Mutating a minibinder against a TetR family regulator

The target was a TetR family transcriptional regulator from Eubacteriales.

Target sequence: MNQSLDVKKNIQKAAKRLFALNGYNATSTRDIVREAGVNISAIAYHFGSKEGLFLSLFNDFLFLDDEASVFVGNPVLELKKLLTWIISLRFEDPELVTILQQEIVVHSTRTEAVKERLVPIWQRIHLLLEQGKEAGYFQFHSVYNALNFVMSAAVFPWQNPFFRDVVDRNELEEAVIAEMIGLILKGLGWKDSK

Starting binder sequence: GVERLRRLMREYLENADTEDAEDYRAELAQFLLDYARGELGDADFEELDEFMDDEDFFDIMTAALDDDIPALERAYRRLFN

A model of the two together, with the target as the first chain:
Amino acid sequence: MNQSLDVKKNIQKAAKRLFALNGYNATSTRDIVREAGVNISAIAYHFGSKEGLFLSLFNDFLFLDDEASVFVGNPVLELKKLLTWIISLRFEDPELVTILQQEIVVHSTRTEAVKERLVPIWQRIHLLLEQGKEAGYFQFHSVYNALNFVMSAAVFPWQNPFFRDVVDRNELEEAVIAEMIGLILKGLGWKDSK
Amino acid sequence: GVERLRRLMREYLENADTEDAEDYRAELAQFLLDYARGELGDADFEELDEFMDDEDFFDIMTAALDDDIPALERAYRRLFN
Repeated sequence: MNQSLDVKKNIQKAAKRLFALNGYNATSTRDIVREAGVNISAIAYHFGSKEGLFLSLFNDFLFLDDEASVFVGNPVLELKKLLTWIISLRFEDPELVTILQQEIVVHSTRTEAVKERLVPIWQRIHLLLEQGKEAGYFQFHSVYNALNFVMSAAVFPWQNPFFRDVVDRNELEEAVIAEMIGLILKGLGWKDSK
Repeated sequence: GVERLRRLMREYLENADTEDAEDYRAELAQFLLDYARGELGDADFEELDEFMDDEDFFDIMTAALDDDIPALERAYRRLFN
């Protein structure tokens, strides 16, 4: 019996939609409860505040290290898994991507809490690039330039409606992810030969 | 009761621009949650229920959850002048 989980998820879904559409400051808990069809006390109970609700939308980022370590000892495989997850987010949760981009651009009182969820992802990629270079899998000079290259390719918001006229919306997610990862690895100097 | 609500709202308003603002906001929000869930005790609940209507409760709770100081101040003036 998961009716309490349904209420929590419905609040998060409504909040995500409204934050993506209107921005954090222009979205009130009044708007959220109207959209979700719930009592205002449910937000207080489950999340404590609008900020608590907002930050709960990034909870999956807190568990990323556990999933990234499934293939222990091979930094190329671990990098592929992490980048697959990052890139897939644009297909599976475009509203969350929009919210993240808004938060990066608009410096706010929430910035430090958002950084706590995002910076570990950057740090993990940095570590994997170092390990891959030390093991001889990658051919680049500066790890920081490699990190900027990888992150630029992985997080660019090409599915944003702003780019509608230049983006092919008919491509399959799996094909896009496979090609993007292949291009990234080639740019890092990794050979795709077995 | 009513005096506790007044005190909690006032303390948050007076401390909204300090490092402790979140503690005061959380205390007010928890008090309102306890009221809404029937967890204040019968005498306290009945006193508040007679003092404010559902719209007053909704306005104060949303202001507290949103950290909306102007909205909370307007609700305070309406209730306590």

All structures and binding outcomes here were predicted by computation, and none was measured experimentally.

The first step combined binder mutations D59Q and L65R. With both present, the binder's hold on the target was predicted to loosen sharply. In helix 4, D59 had formed a salt bridge with target R30, while L65 lay against target T29, I40, I43 and A44. The variant could not be placed reliably, perhaps because it both removed a paired charge and put a charge on a largely nonpolar patch.

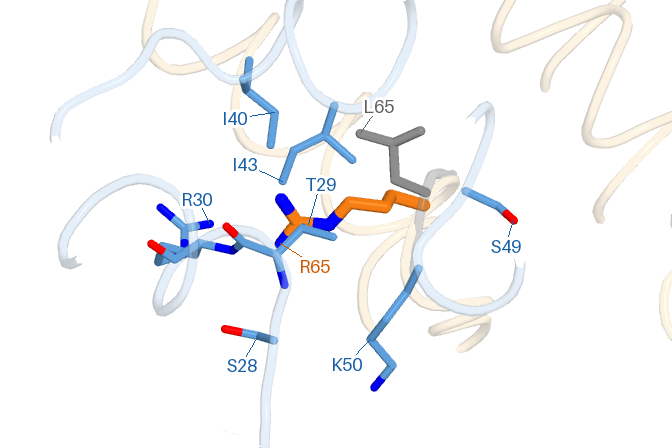
L65R overlaid on the earlier pose near target T29, I40, I43 and A44's neighbor S49, with the old side chain gray, the new one orange and target residues blue. Dashes in these pictures mark polar contacts in a single prediction; the text follows the consensus of the predictions, so the two can differ.

For the binder carrying L33M and D59Y, predicted association was strongly disfavored relative to the current lead, still the starting design. L33, in helix 2, had rested on target A44 and Y45. No dependable pose emerged. Methionine is more flexible than leucine and tyrosine lacks aspartate's charge, so either could have contributed.

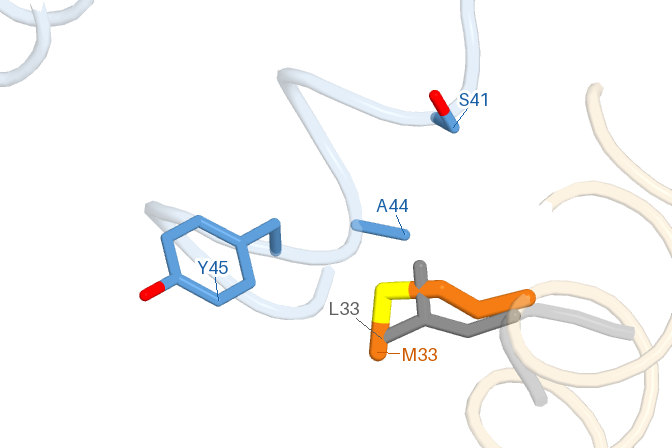
L33M beside target S41, A44 and Y45.

The expected effect of L33V with M61L on affinity was severely detrimental. M61, in helix 4, had covered target I40 and A44. Both replacements stayed hydrophobic but had less reach, and the binding mode became uncertain, suggesting that shape mattered around target A44.

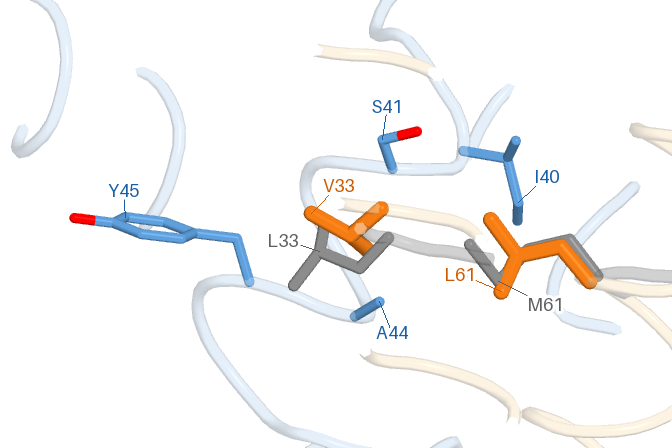
M61L and L33V near target I40, A44 and Y45.

With R25L and L65M, the modelled hold loosened greatly. R25, in helix 2, had hydrogen-bonded to the backbone of target G48, which a leucine side chain cannot do. Methionine also replaced the branched leucine at 65 with a longer, straight chain. Without a trustworthy pose, the cause remained open.

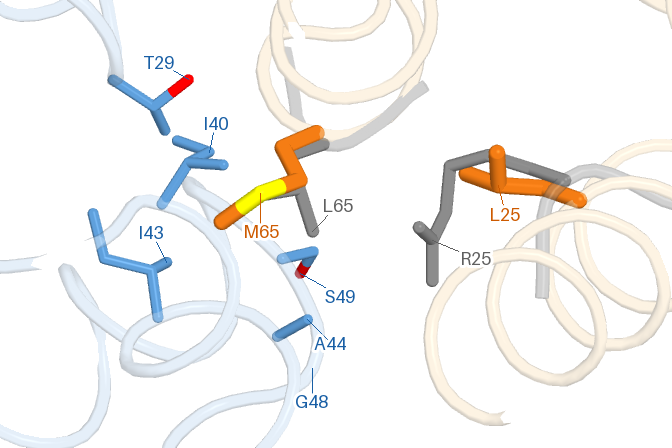
L65M and R25L overlaid on the earlier pose near target I40, A44 and G48.

For the binder carrying R37Q and T62S, predicted association was favored over the current lead. R37, in helix 2, had leaned on target Y45, which Q37 only grazed. T62, in helix 4, had sat against target R30 and I40, whereas S62 just brushed these and T29. Lighter contacts do not explain the gain, though removing a positive charge or a methyl group may have eased the fit. Both mutations were carried forward.

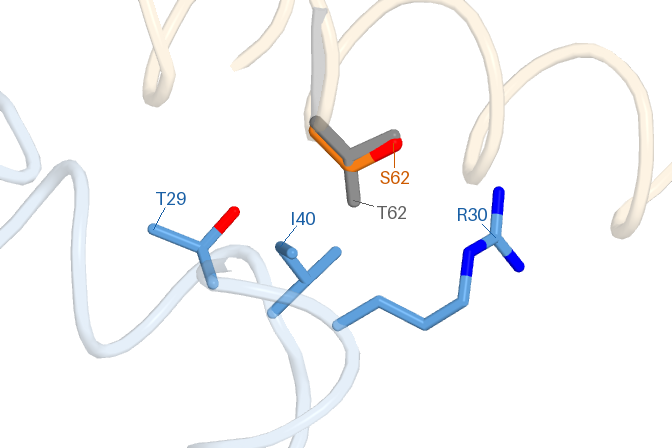
T62S beside target T29, R30 and I40.

The computed effect of Q37G with L65F on affinity was strongly detrimental, and no reliable pose was found. Q37 had offered little contact, but glycine tends to destabilize helices. Phenylalanine may also have been too bulky for leucine's place among target T29, I43 and A44.

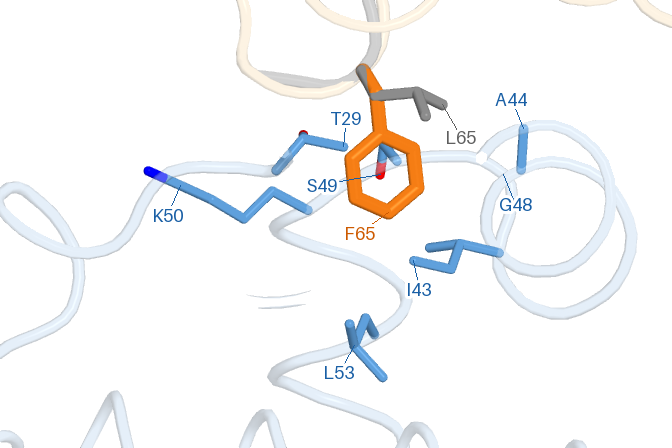
L65F near target T29, I43, A44 and K50.

Given F58K and L65M, the hold was expected to weaken drastically. F58, in helix 4, had lain across target R30, V33 and I40. Lysine there could be repelled by that arginine, although the pose was too uncertain to tell, and L65 had changed too.

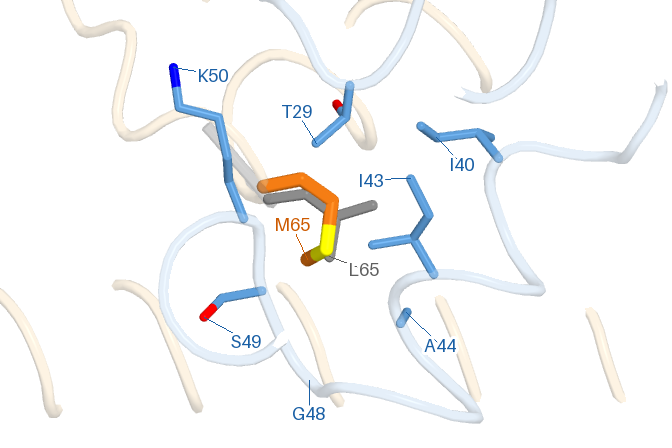
L65M near target T29, I40, I43 and A44.

For the binder with F57I and F58W, modelled association fell far below the current lead's. F57, also in helix 4, had only skimmed target I40 and S41. The variant had no convincing placement. Tryptophan may have crowded target R30 and V33, or isoleucine may have disturbed the binder's own packing.

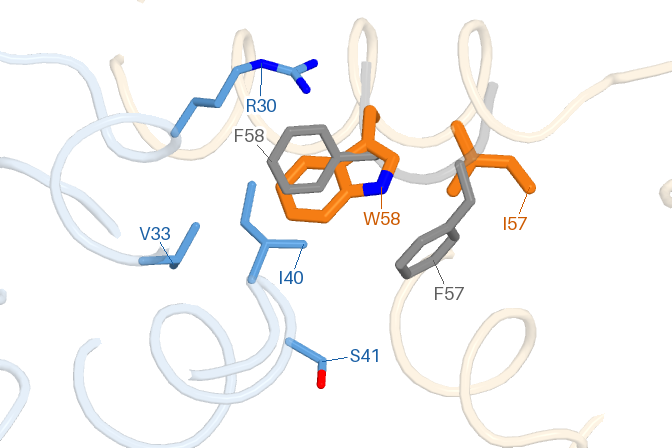
F58W and F57I near target R30, V33, I40 and S41.

The predicted effect of R25Q with L65F on affinity was very unfavorable, and the pose was unresolved. Glutamine can donate a hydrogen bond but may have been too short to reach target G48. Phenylalanine at 65 had now fared badly with different partners, which cast suspicion on it without isolating it.

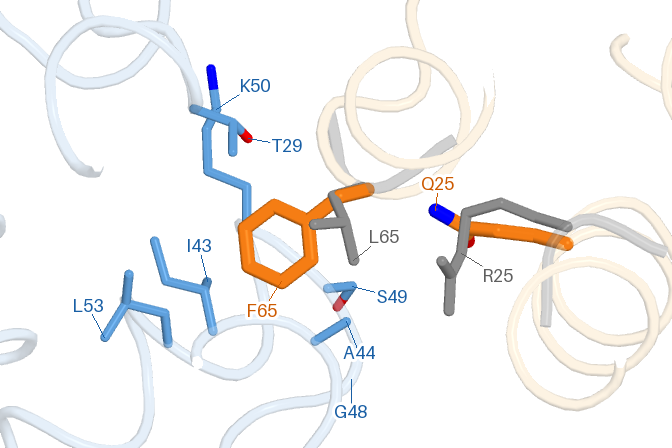
L65F and R25Q near target I43, A44, G48 and K50.

With R25A and L65K, the computed hold slackened greatly. Alanine removed the side chain that had bonded to target G48, and lysine brought a charge to the patch around target I40 and I43. Either could explain why no credible pose formed.

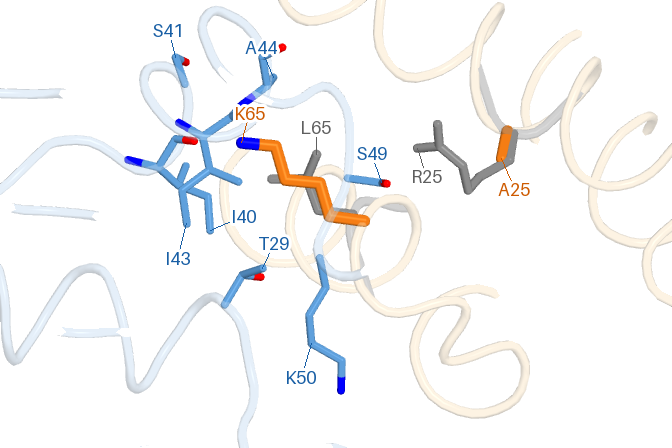
L65K and R25A overlaid on the earlier pose near target T29, I40, I43 and K50.

For the binder carrying R25I and F58I, predicted association was heavily disfavored. I25 made no lasting contact, so its bond to target G48 was gone. I58 kept target R30 but lost V33 and I40. Binder E55 gained a salt bridge to target R30, which apparently could not offset these losses.

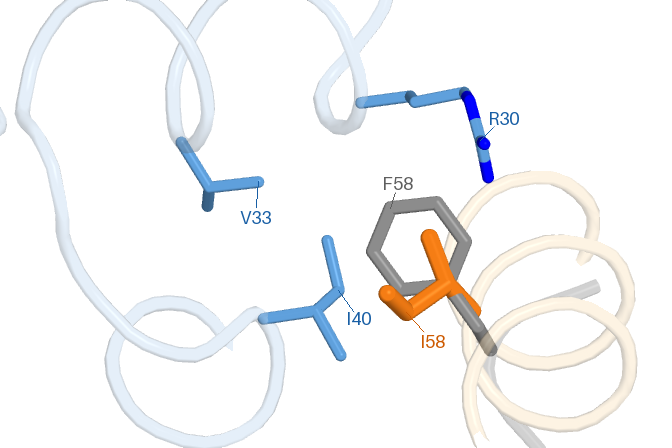
F58I beside target R30, V33 and I40.

The expected effect of Q37M with L65I on affinity was markedly detrimental. M37 gave up the faint contact with target Y45. I65 kept leucine's contacts, including its backbone hydrogen bond to target K50, and added packing on target S49 and K50. However, binder L33 came away from target A44. A shifted fit may have cost more than the added contacts returned.

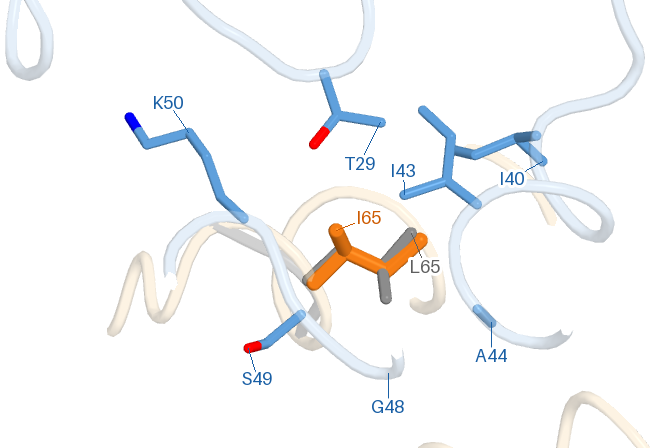
L65I among target T29, I40, I43, A44, S49 and K50.

Given L33N and D66P, the hold was predicted to loosen severely, and the pose was unreliable. Asparagine put a polar group where leucine had met target A44 and Y45. D66, in helix 4, had nestled against target S28 and T29, with hydrogen bonds to T29, including its backbone. Proline lacks that carboxylate and can distort a helix.

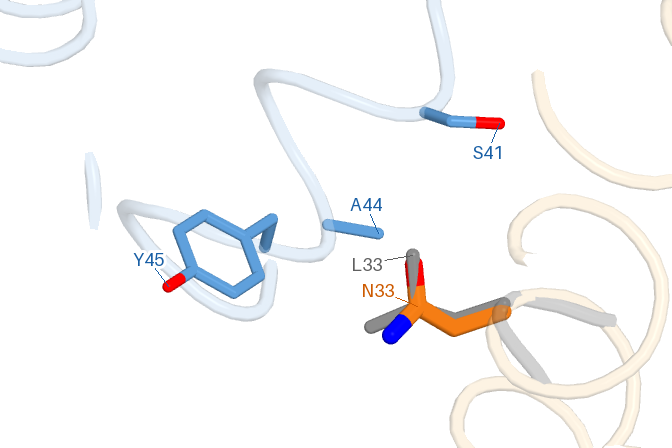
L33N overlaid on the earlier pose near target S41, A44 and Y45.

For the binder carrying D49R and F58T, modelled association was favored over the current lead. Position 49, in helix 3, had no stable target contact before or after. T58 retained target R30 and I40 but lost V33, and binder E55 gained a salt bridge to target R30. That bridge had also appeared with R25I and F58I, so a smaller residue at 58 may have made room for it. This time the contacts with target G48 and I40 survived, though an indirect benefit from D49R remained possible. Both mutations were carried forward.

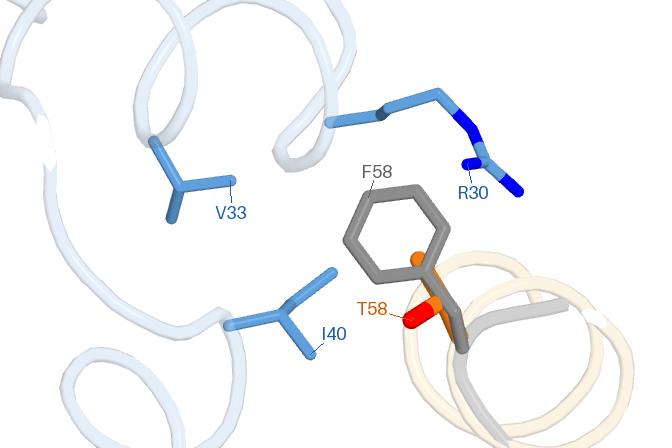
F58T beside target R30, V33 and I40.

The computed effect of A36L with D59S on affinity was strongly detrimental. In helix 2, A36 had grazed target S41, and L36 added only a light touch on target N39. S59 reduced the salt bridge with target R30 to a hydrogen bond, and binder L33 lost target A44. Weaker charge pairing and displacement by the larger leucine were both plausible causes.

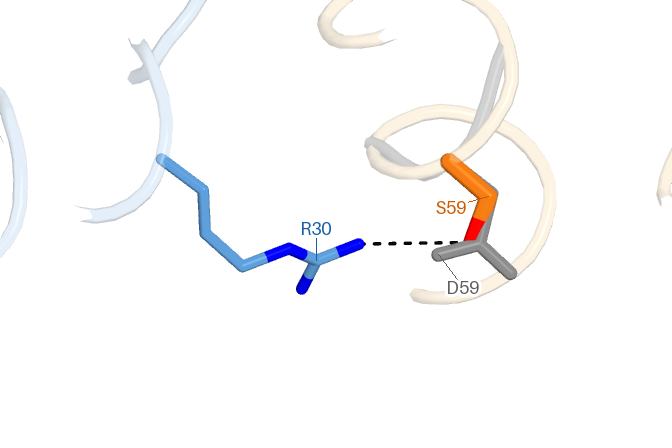
D59S beside target R30.

The best design overall carried R37Q, D49R, F58T and T62S. It was predicted to bind far better than the start, with a confidently modelled interface.

Final binder sequence: GVERLRRLMREYLENADTEDAEDYRAELAQFLLDYAQGELGDADFEELREFMDDEDFTDIMSAALDDDIPALERAYRRLFN

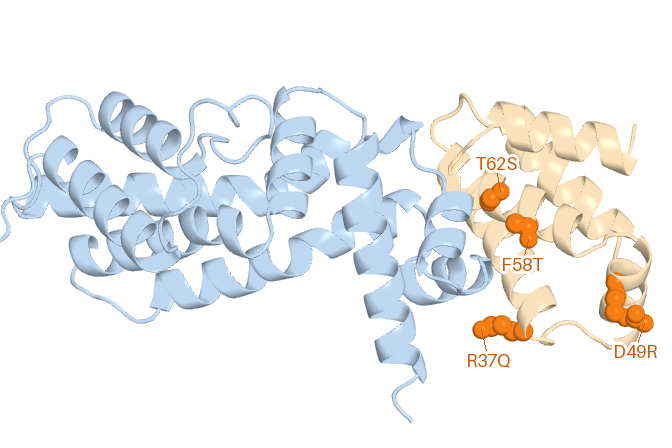
The final complex, with the target pale blue, the binder pale orange and side chains that differ from the start as orange spheres.

Because mutations came in pairs, single-position preferences were inferences. The predictions favored a binder with nonpolar side chains fitted to target I40, I43, A44 and Y45: leucine at 33 and 65, and methionine at 61. Around these, they favored R25 bonding to the backbone of target G48, D66 bonding to target T29, and acidic E55 and D59 pairing with target R30. Small polar residues were accommodated at 58 and 62, as was glutamine at 37. They argued against removing those polar anchors, putting charge or aromatic bulk at 65, or introducing glycine or proline into the contacting helices. Even conservative replacements of L33, M61 and L65 appeared only in designs predicted to bind much worse.